Reshaping a minibinder for a putative pterin-4-alpha-carbinolamine dehydratase

The target, a putative pterin-4-alpha-carbinolamine dehydratase from Planctomycetota (possibly one domain of it): MTTTAEQLTKKKCAPCEGGVPPLSSKEAQELASNVEGWAISADGKVIRREWTAKNFVAAMAFLNNVAELAEEEGHHPDLHLVGYRNLAIELTTHAIGGLSENDFILAAKINRVPVATKG

The starting design, a minibinder of 72 residues: MEIVFAFESAEEFLAALREGKLLSLETLRQFAKYLRKNDDDDDDDFLSKLSIDIYFSSDGGFVYFIVRRRRS

Structure prediction before any mutation:
């Protein structure tokens, strides 16, 4: 029984200290399979999702809401805005050099942030 | 060539973001002008020429806000 996106959104990101190993490839793949839209990088250390917002205002609103969520959780993604509405978010746990459950908790929560998209 | 802002905390970065000092249309137009060396550029779509990247340092202290001219 894998952890669902709903179960992830009910969790709080925990402090992650160095010296703890990253999730195994199998563990990461199982979590990613339950969190829509996020892809694991080729080296297995990052998850990434992309959006095309409806317009600049929608992209800004989304980035602001994600930044607030990240601050509340104490876990911060890398954020990218290319052009005026093309968004990407990348998650990794720098302290351990790879993926932790926090990355998937935040990814699941980010998926619930409203965003007006082009379509 | 790139423009880099460093913020000492996520709170400082968020305050700047909310005040429109980083991502207002006026500020982005100024970034595009600075990253472009002349006025023969077609500014109708100047936002499409920008790439904005926001990184948190591994020590958790700084947030880097980086503006570059978009690679084609």
């Amino acid at each position: 029984m894998t952890t669902t996106a709903e179960q992830l959104t009910k969790k709080k990101c925990a402090p992650c200290e160095g010296g703890v190993p990253p999730l195994s490839s199998k563990e990461a793949q199982e979590l990613a399979s339950n969190v829509e839209g996020w892809a694991i990088s080729a080296d297995g250390k990052v998850i990434r999702r992309e959006w095309t917002a409806k317009n600049f205002v929608a992209a800004m609103a989304f980035l602001n809401n994600v930044a607030e969520l990240a601050e509340e959780e104490g876990h911060h993604p890398d954020l990218h805005l290319v052009g005026y509405r093309n968004l990407a978010i990348e998650l990794t746990t720098h302290a351990i050099g790879g993926l932790s459950e926090n990355d998937f908790i935040l990814a699941a929560k980010i998926n619930r942030v409203p965003v007006a998209t082009k379509g | 060539m790139e423009i880099v802002f460093a913020f000492e905390s996520a709170e400082e970065f968020l305050a700047a973001l909310r005040e429109g000092k980083l991502l207002s249309l006026e500020t982005l137009r100024q970034f595009a002008k600075y990253l472009r060396k002349n006025d023969d550029d077609d500014d109708d779509d100047f936002l499409s020429k920008l790439s904005i990247d926001i990184y948190f340092s591994s020590d958790g202290g700084f947030v880097y806000f980086i503006v570059r001219r978009r690679r084609s």

The site on the target has a helical face running from Phe56 to Glu71, a strand from Asp78 to Val82, and loops bearing His76, Gly83, Tyr84 and His94. The binder pairs its second strand with the target's strand through backbone hydrogen bonds and rests its first two helices against the helical face. Every structure and binding outcome here is predicted, and none has been measured. Each trial makes one or more swaps in the parent sequence, meaning the best design so far, and is compared with it.

Trial 1 changes binder alanine 10 to histidine and leucine 23 to lysine. Ala10, in the first helix, grazes target Glu71 and His76, while Leu23, in a loop, lies against target Met60. For this variant, the predicted affinity declines, and both swaps are dropped. The binder can no longer be placed reliably on the target. A charge beside nonpolar Met60 or crowding at position 10 could be responsible.

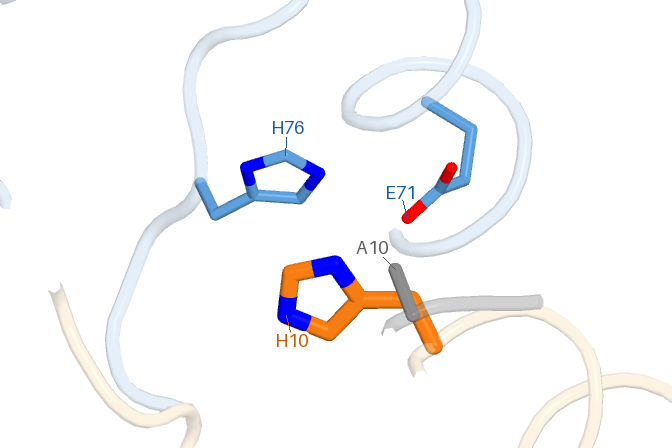
Alanine 10 to histidine, with the old side chain gray, the new one orange, and target Glu71 and His76 blue. These views use one predicted model apiece and draw its polar contacts as dashes; the text follows the consensus of the predictions, so the two can differ.

Trial 2 changes binder leucine 47 to isoleucine and isoleucine 54 to arginine. Leu47 touches target Tyr84 from a loop, and Ile54, in the second strand, meets target Leu79 with both its backbone and its side chain. If these swaps are introduced, binding is expected to weaken, so neither is kept. No dependable complex emerges. Arginine is the likelier cause, since it brings a charge to a hydrophobic contact within the strand pairing.

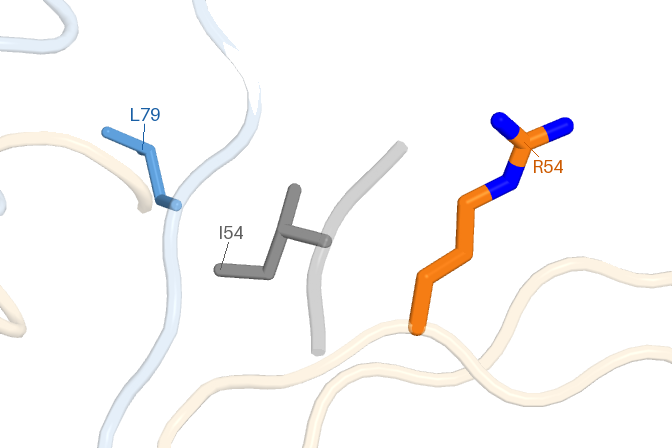
Isoleucine 54 to arginine beside target Leu79, with the variant laid onto the earlier design's pose.

Trial 3 changes binder leucine 23, the partner of target Met60, to glutamine. The swap weakens predicted binding and is discarded. Again the binder's position is uncertain. Glutamine is polar but uncharged, which suggests that losing the hydrophobic contact is costly even without the charge that lysine brings.

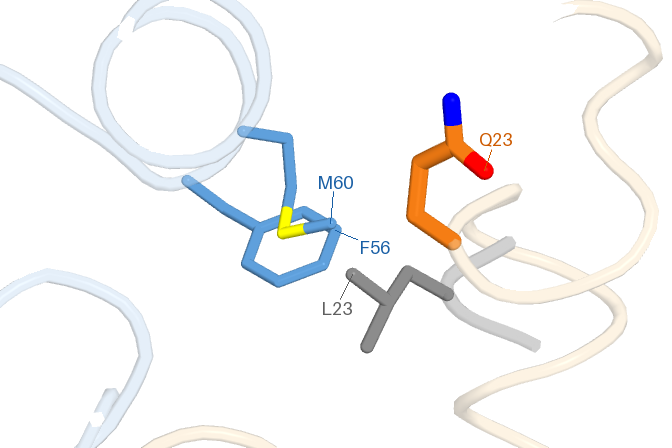
Leucine 23 to glutamine, with target Phe56 and Met60.

Trial 4 changes binder tyrosine 55 to histidine. In the second strand, Tyr55 lies across target Asp78 and His80. Carrying histidine, the binder is predicted to attach about as firmly, and the parent sequence stays as it is. His55 keeps only the Asp78 contact, and elsewhere binder Glu11 no longer sits close to target Glu71. The His80 contact may matter little, or reduced repulsion may offset its loss.

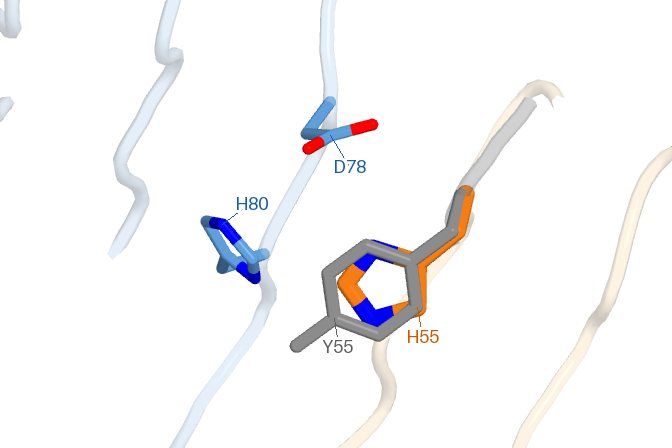
Tyrosine 55 to histidine, with target Asp78 and His80.

Trial 5 changes binder serine 48 to arginine, at a loop position that only brushes target Gly83. The computed effect on binding is favorable, and Arg48 enters the parent sequence. It now lies against target Tyr84. The gain probably comes from reach, as arginine's long chain and flat charged tip can cover an aromatic ring that serine is too short to meet.

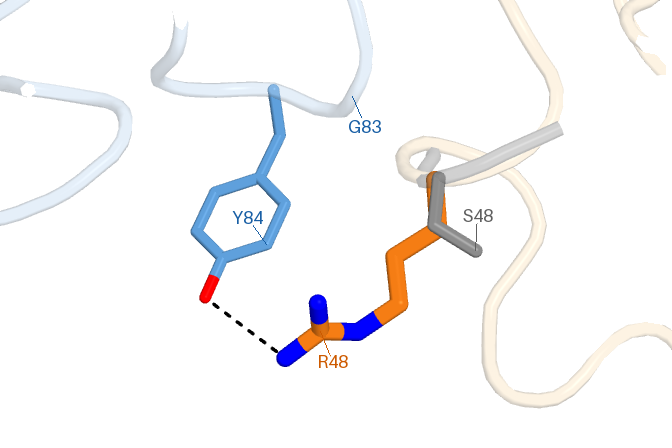
Serine 48 to arginine, with target Gly83 and Tyr84.

Trial 6 changes binder leucine 50 to tyrosine. Leu50, in the second strand, shares a backbone hydrogen bond with target Gly83. Were the binder to take on this swap, the predicted result would be a large loss of binding, so leucine stays. The variant has no trustworthy placement. Tyrosine could make the same backbone bond, so that contact does not explain the loss; perhaps the ring disturbs the binder's own packing.

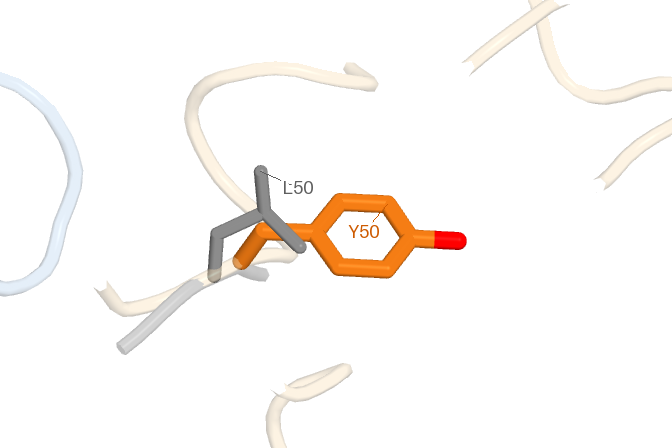
Leucine 50 to tyrosine, with no target residue near enough to draw.

Trial 7 changes binder lysine 37 to glutamate, leucine 47 to isoleucine and aspartate 53 to histidine. Loop residue Lys37 has no lasting target contact, Leu47 touches target Tyr84, and Asp53, in the second strand, rests on and hydrogen bonds to target His80. For this variant, the modelled affinity holds about steady, and nothing is carried forward. The new residues reproduce the old contacts, and binder Ser51 gains one with target Val82. The swaps appear tolerated, though opposing effects could cancel.

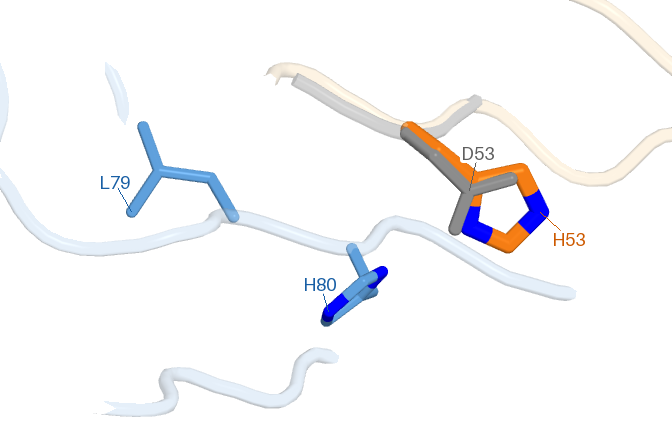
Aspartate 53 to histidine, with target Leu79 and His80.

Trial 8 changes binder leucine 17 to lysine, leucine 28 to glycine and leucine 47 to glutamate. From the first helix, second helix and a loop, these leucines touch target Asn64, Phe56 and Tyr84, respectively. If all three swaps are made, binding is predicted to weaken greatly, and they are set aside. No convincing bound arrangement remains. Removing so much hydrophobic surface, with a glycine that may loosen its helix, is a plausible cause, but no single swap can be blamed.

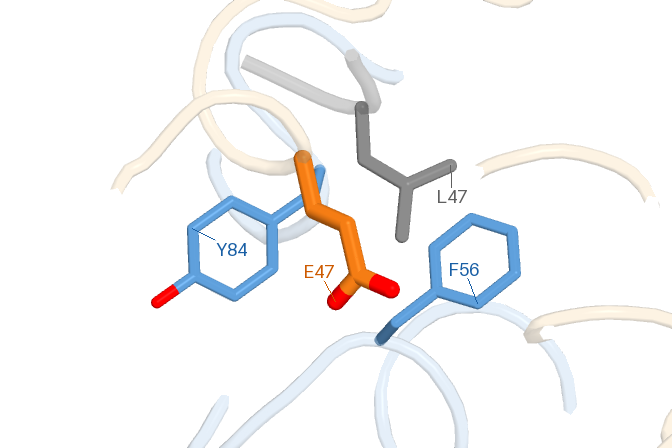
Leucine 47 to glutamate, with target Phe56 and Tyr84.

Trial 9 changes binder leucine 14 to methionine, leucine 17 to glutamine and aspartate 53 to histidine. In the first helix, Leu14 touches target Ala67 and Glu71 and Leu17 touches target Asn64, while Asp53 bonds to target His80. Together the swaps improve predicted binding, and all join the parent sequence. Met14 extends its contacts to target Glu68, Gln17 hydrogen bonds to Asn64, and His53 keeps the hold on His80. Binder Ser51 and Phe56 also pick up target Val82 and Pro77, respectively. Since His53 appears in trial 7 without a gain, the helix swaps seem the likelier source, with flexible methionine spreading over the surface and glutamine pairing amide with amide.

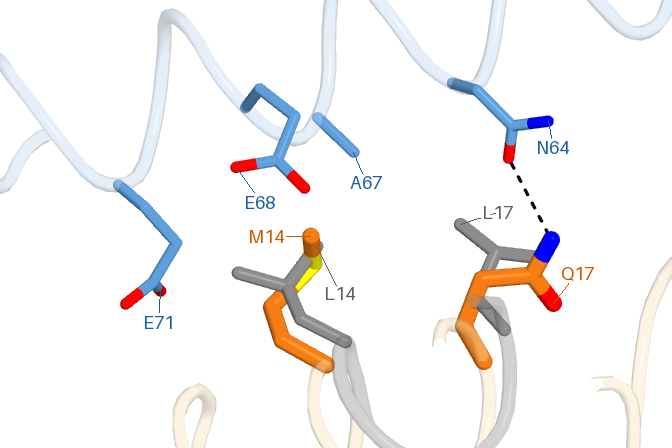
Leucine 14 to methionine and leucine 17 to glutamine, with target Asn64, Ala67, Glu68 and Glu71.

Trial 10 changes binder alanine 10, which now rests against target His76, to serine. Carrying serine, the binder is expected to attach more firmly, and the swap is kept. Ser10 retains that contact and adds a hydrogen bond to target Glu71. Its hydroxyl probably helps by giving the carboxylate a partner while adding very little bulk.

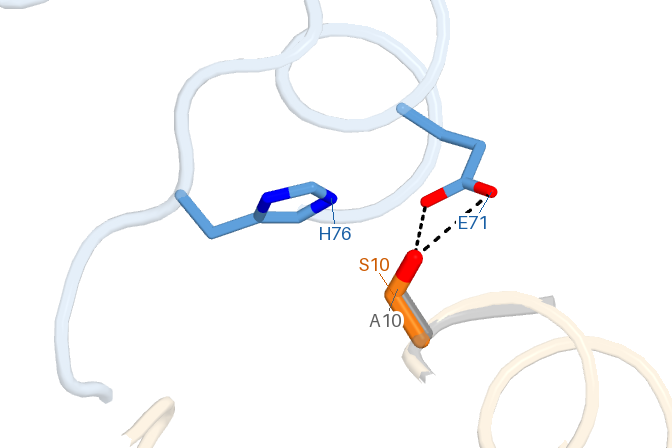
Alanine 10 to serine, with target Glu71 and His76.

Trial 11 changes binder glutamate 11 to alanine and leucine 22 to valine. Glu11, in the first helix, lies near target Glu71, while loop residue Leu22 has no consistent target contact. The predicted effect is favorable, and both swaps pass into the parent sequence. Ala11 only skims Glu71, and Val22 stays off the interface. Binder Ser10 and Ser58 gain hydrogen bonds to target His76, and binder Phe56 reaches target Leu79. That phenylalanine loses a backbone bond to target His94, and binder Asp59 loses bonds to target His75 and His76. Relief of repulsion between the glutamates is the likely benefit, although the alanine is not tested alone.

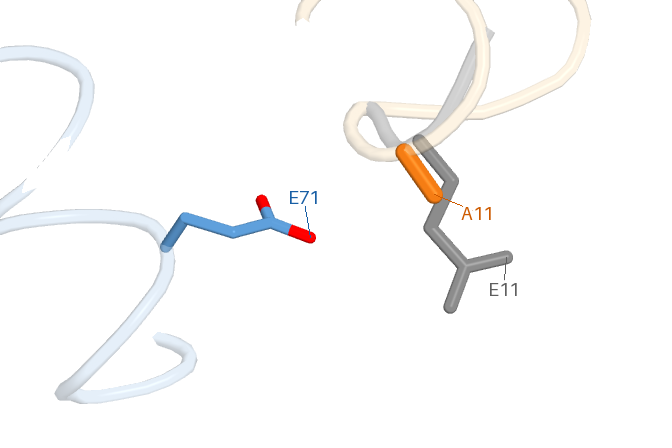
Glutamate 11 to alanine, with target Glu71.

Trial 12 changes binder aspartate 41 to glutamate and serine 51 to glutamate. Asp41 is a loop residue without a regular target partner, and Ser51, in the second strand, touches target Val82. Were the binder to take on both, the modelled result would be a large loss of binding, so neither is adopted. Glu41 stays free and Glu51 still touches Val82, but hydrogen bonds from binder Leu50 to target Gly83 and binder Ser10 to target His76 disappear, and contacts along the helical face shift. A carboxylate beside nonpolar valine may unsettle the strand pairing.

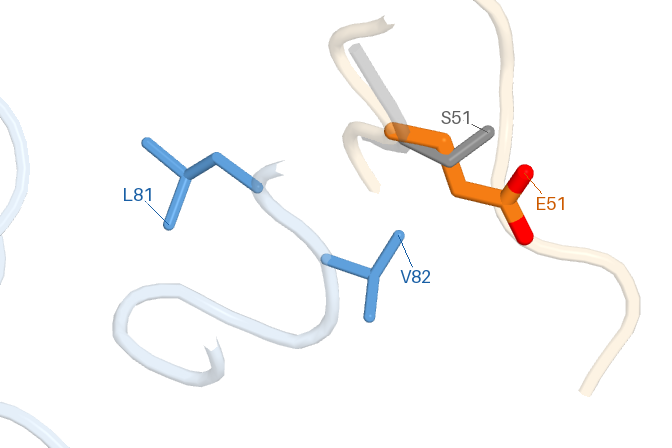
Serine 51 to glutamate, with target Leu81 and Val82.

Trial 13 changes binder phenylalanine 31 to arginine, along with serine 51 to glutamate. Phe31, in the second helix, makes no persistent target contact, while Ser51 meets target Val82. For this variant, the predicted affinity declines sharply, and the parent sequence stands. Arg31 finds no steady partner and Glu51 remains on Val82. The same two hydrogen bonds vanish, as does one from binder Arg48 to target Tyr84. The repeated pattern points to Glu51, although Arg31 might also disturb the binder's fold.

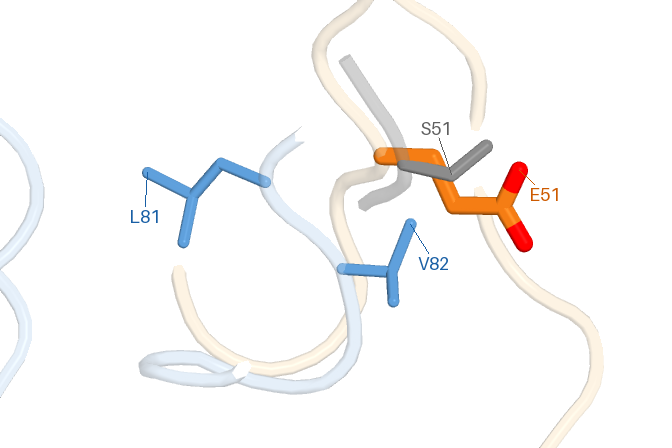
Serine 51 to glutamate in this variant, with target Leu81 and Val82.

Trial 14 changes binder leucine 28, which presses on target Phe56, to methionine. If methionine is introduced, binding is predicted to weaken greatly, so leucine is retained. Met28 still meets that ring, and binder Ile52 joins it there, but binder Ser10 and Ser58 lose their hydrogen bonds to target His76. The local contact does not explain so large a loss. Possibly the differently shaped side chain shifts how the whole binder sits.

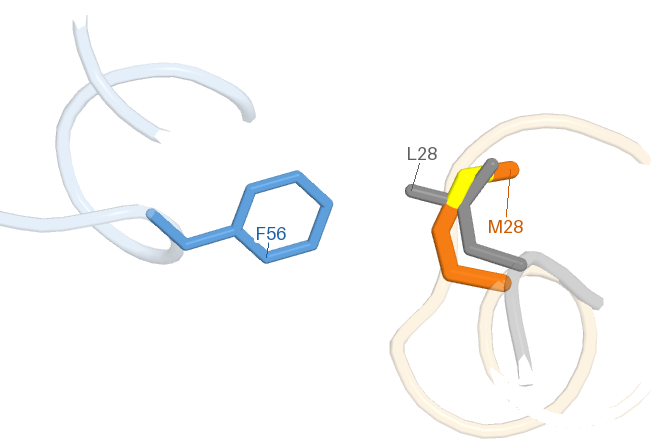
Leucine 28 to methionine, with target Phe56.

Trial 15 combines binder leucine 28 to methionine with leucine 47 to isoleucine. In the present parent sequence, both leucines touch target Phe56. The pair weakens predicted binding and is dropped. Both new residues keep that contact, but binder Ser10 and Ser58 again lose bonds to target His76, while binder Asp59 settles against target Gly74 and His75. The loss is milder than with methionine alone, so isoleucine may partly compensate.

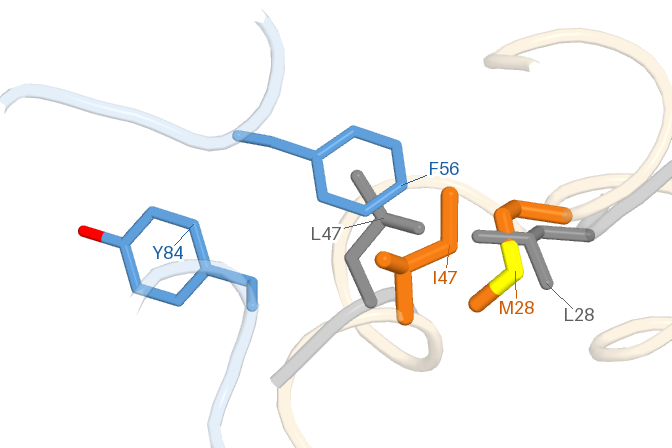
Leucine 47 to isoleucine and leucine 28 to methionine, with target Phe56 and Tyr84.

Trial 16 changes binder arginine 48 to histidine. Arg48 now both lies against target Tyr84 and hydrogen bonds to it. Carrying histidine, the binder is expected to attach less firmly, and arginine stays. His48 touches the ring without the hydrogen bond, and binder Leu47 loses target Phe56. As with serine, the shorter side chain probably cannot engage the tyrosine as fully.

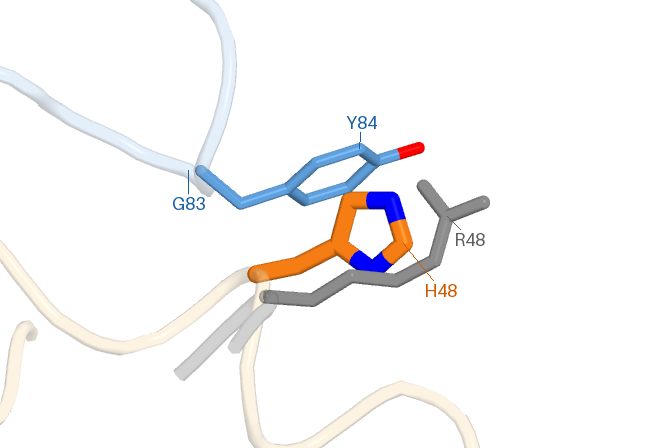
Arginine 48 to histidine, with target Gly83 and Tyr84.

The best design overall comes from trial 11 and is predicted to bind far better than the start. It carries Ser10, Ala11, Met14, Gln17, Val22, Arg48 and His53: MEIVFAFESSAEFMAAQREGKVLSLETLRQFAKYLRKNDDDDDDDFLRKLSIHIYFSSDGGFVYFIVRRRRS

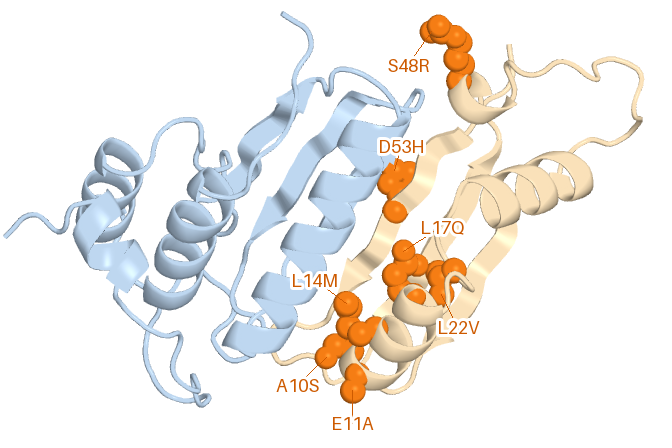
The final complex, with the target pale blue, the binder pale orange, and side chains that differ from the start as orange spheres.

For this target, the predictions favor a binder strand whose Leu50, Ile52 and Ile54 pair with the backbone of target Gly83, Leu81 and Leu79. Along it, a small serine suits binder position 51, aspartate or histidine at 53 can bond to target His80, and tyrosine or histidine serves at 55. At one end, a long arginine at binder position 48 engages target Tyr84. At the other, binder Phe56 covers target His76, Pro77 and Leu79, and binder Ser58 hydrogen bonds to target His76 and His94.

Against the helical face, the predictions favor a small hydrogen bond donor at binder position 10, an uncharged residue at 11, and methionine at 14 together with glutamine at 17, beside the salt bridge from binder Arg18 to target Glu68. They also favor keeping the binder's leucines on the hydrophobic patch, with 23 on target Met60 and 25, 28 and 47 around target Phe56. They argue against a polar residue at binder position 23, tyrosine at 50 and even a conservative methionine at 28 and, on the less direct evidence of combined swaps, against charges at 47, 51 and 54.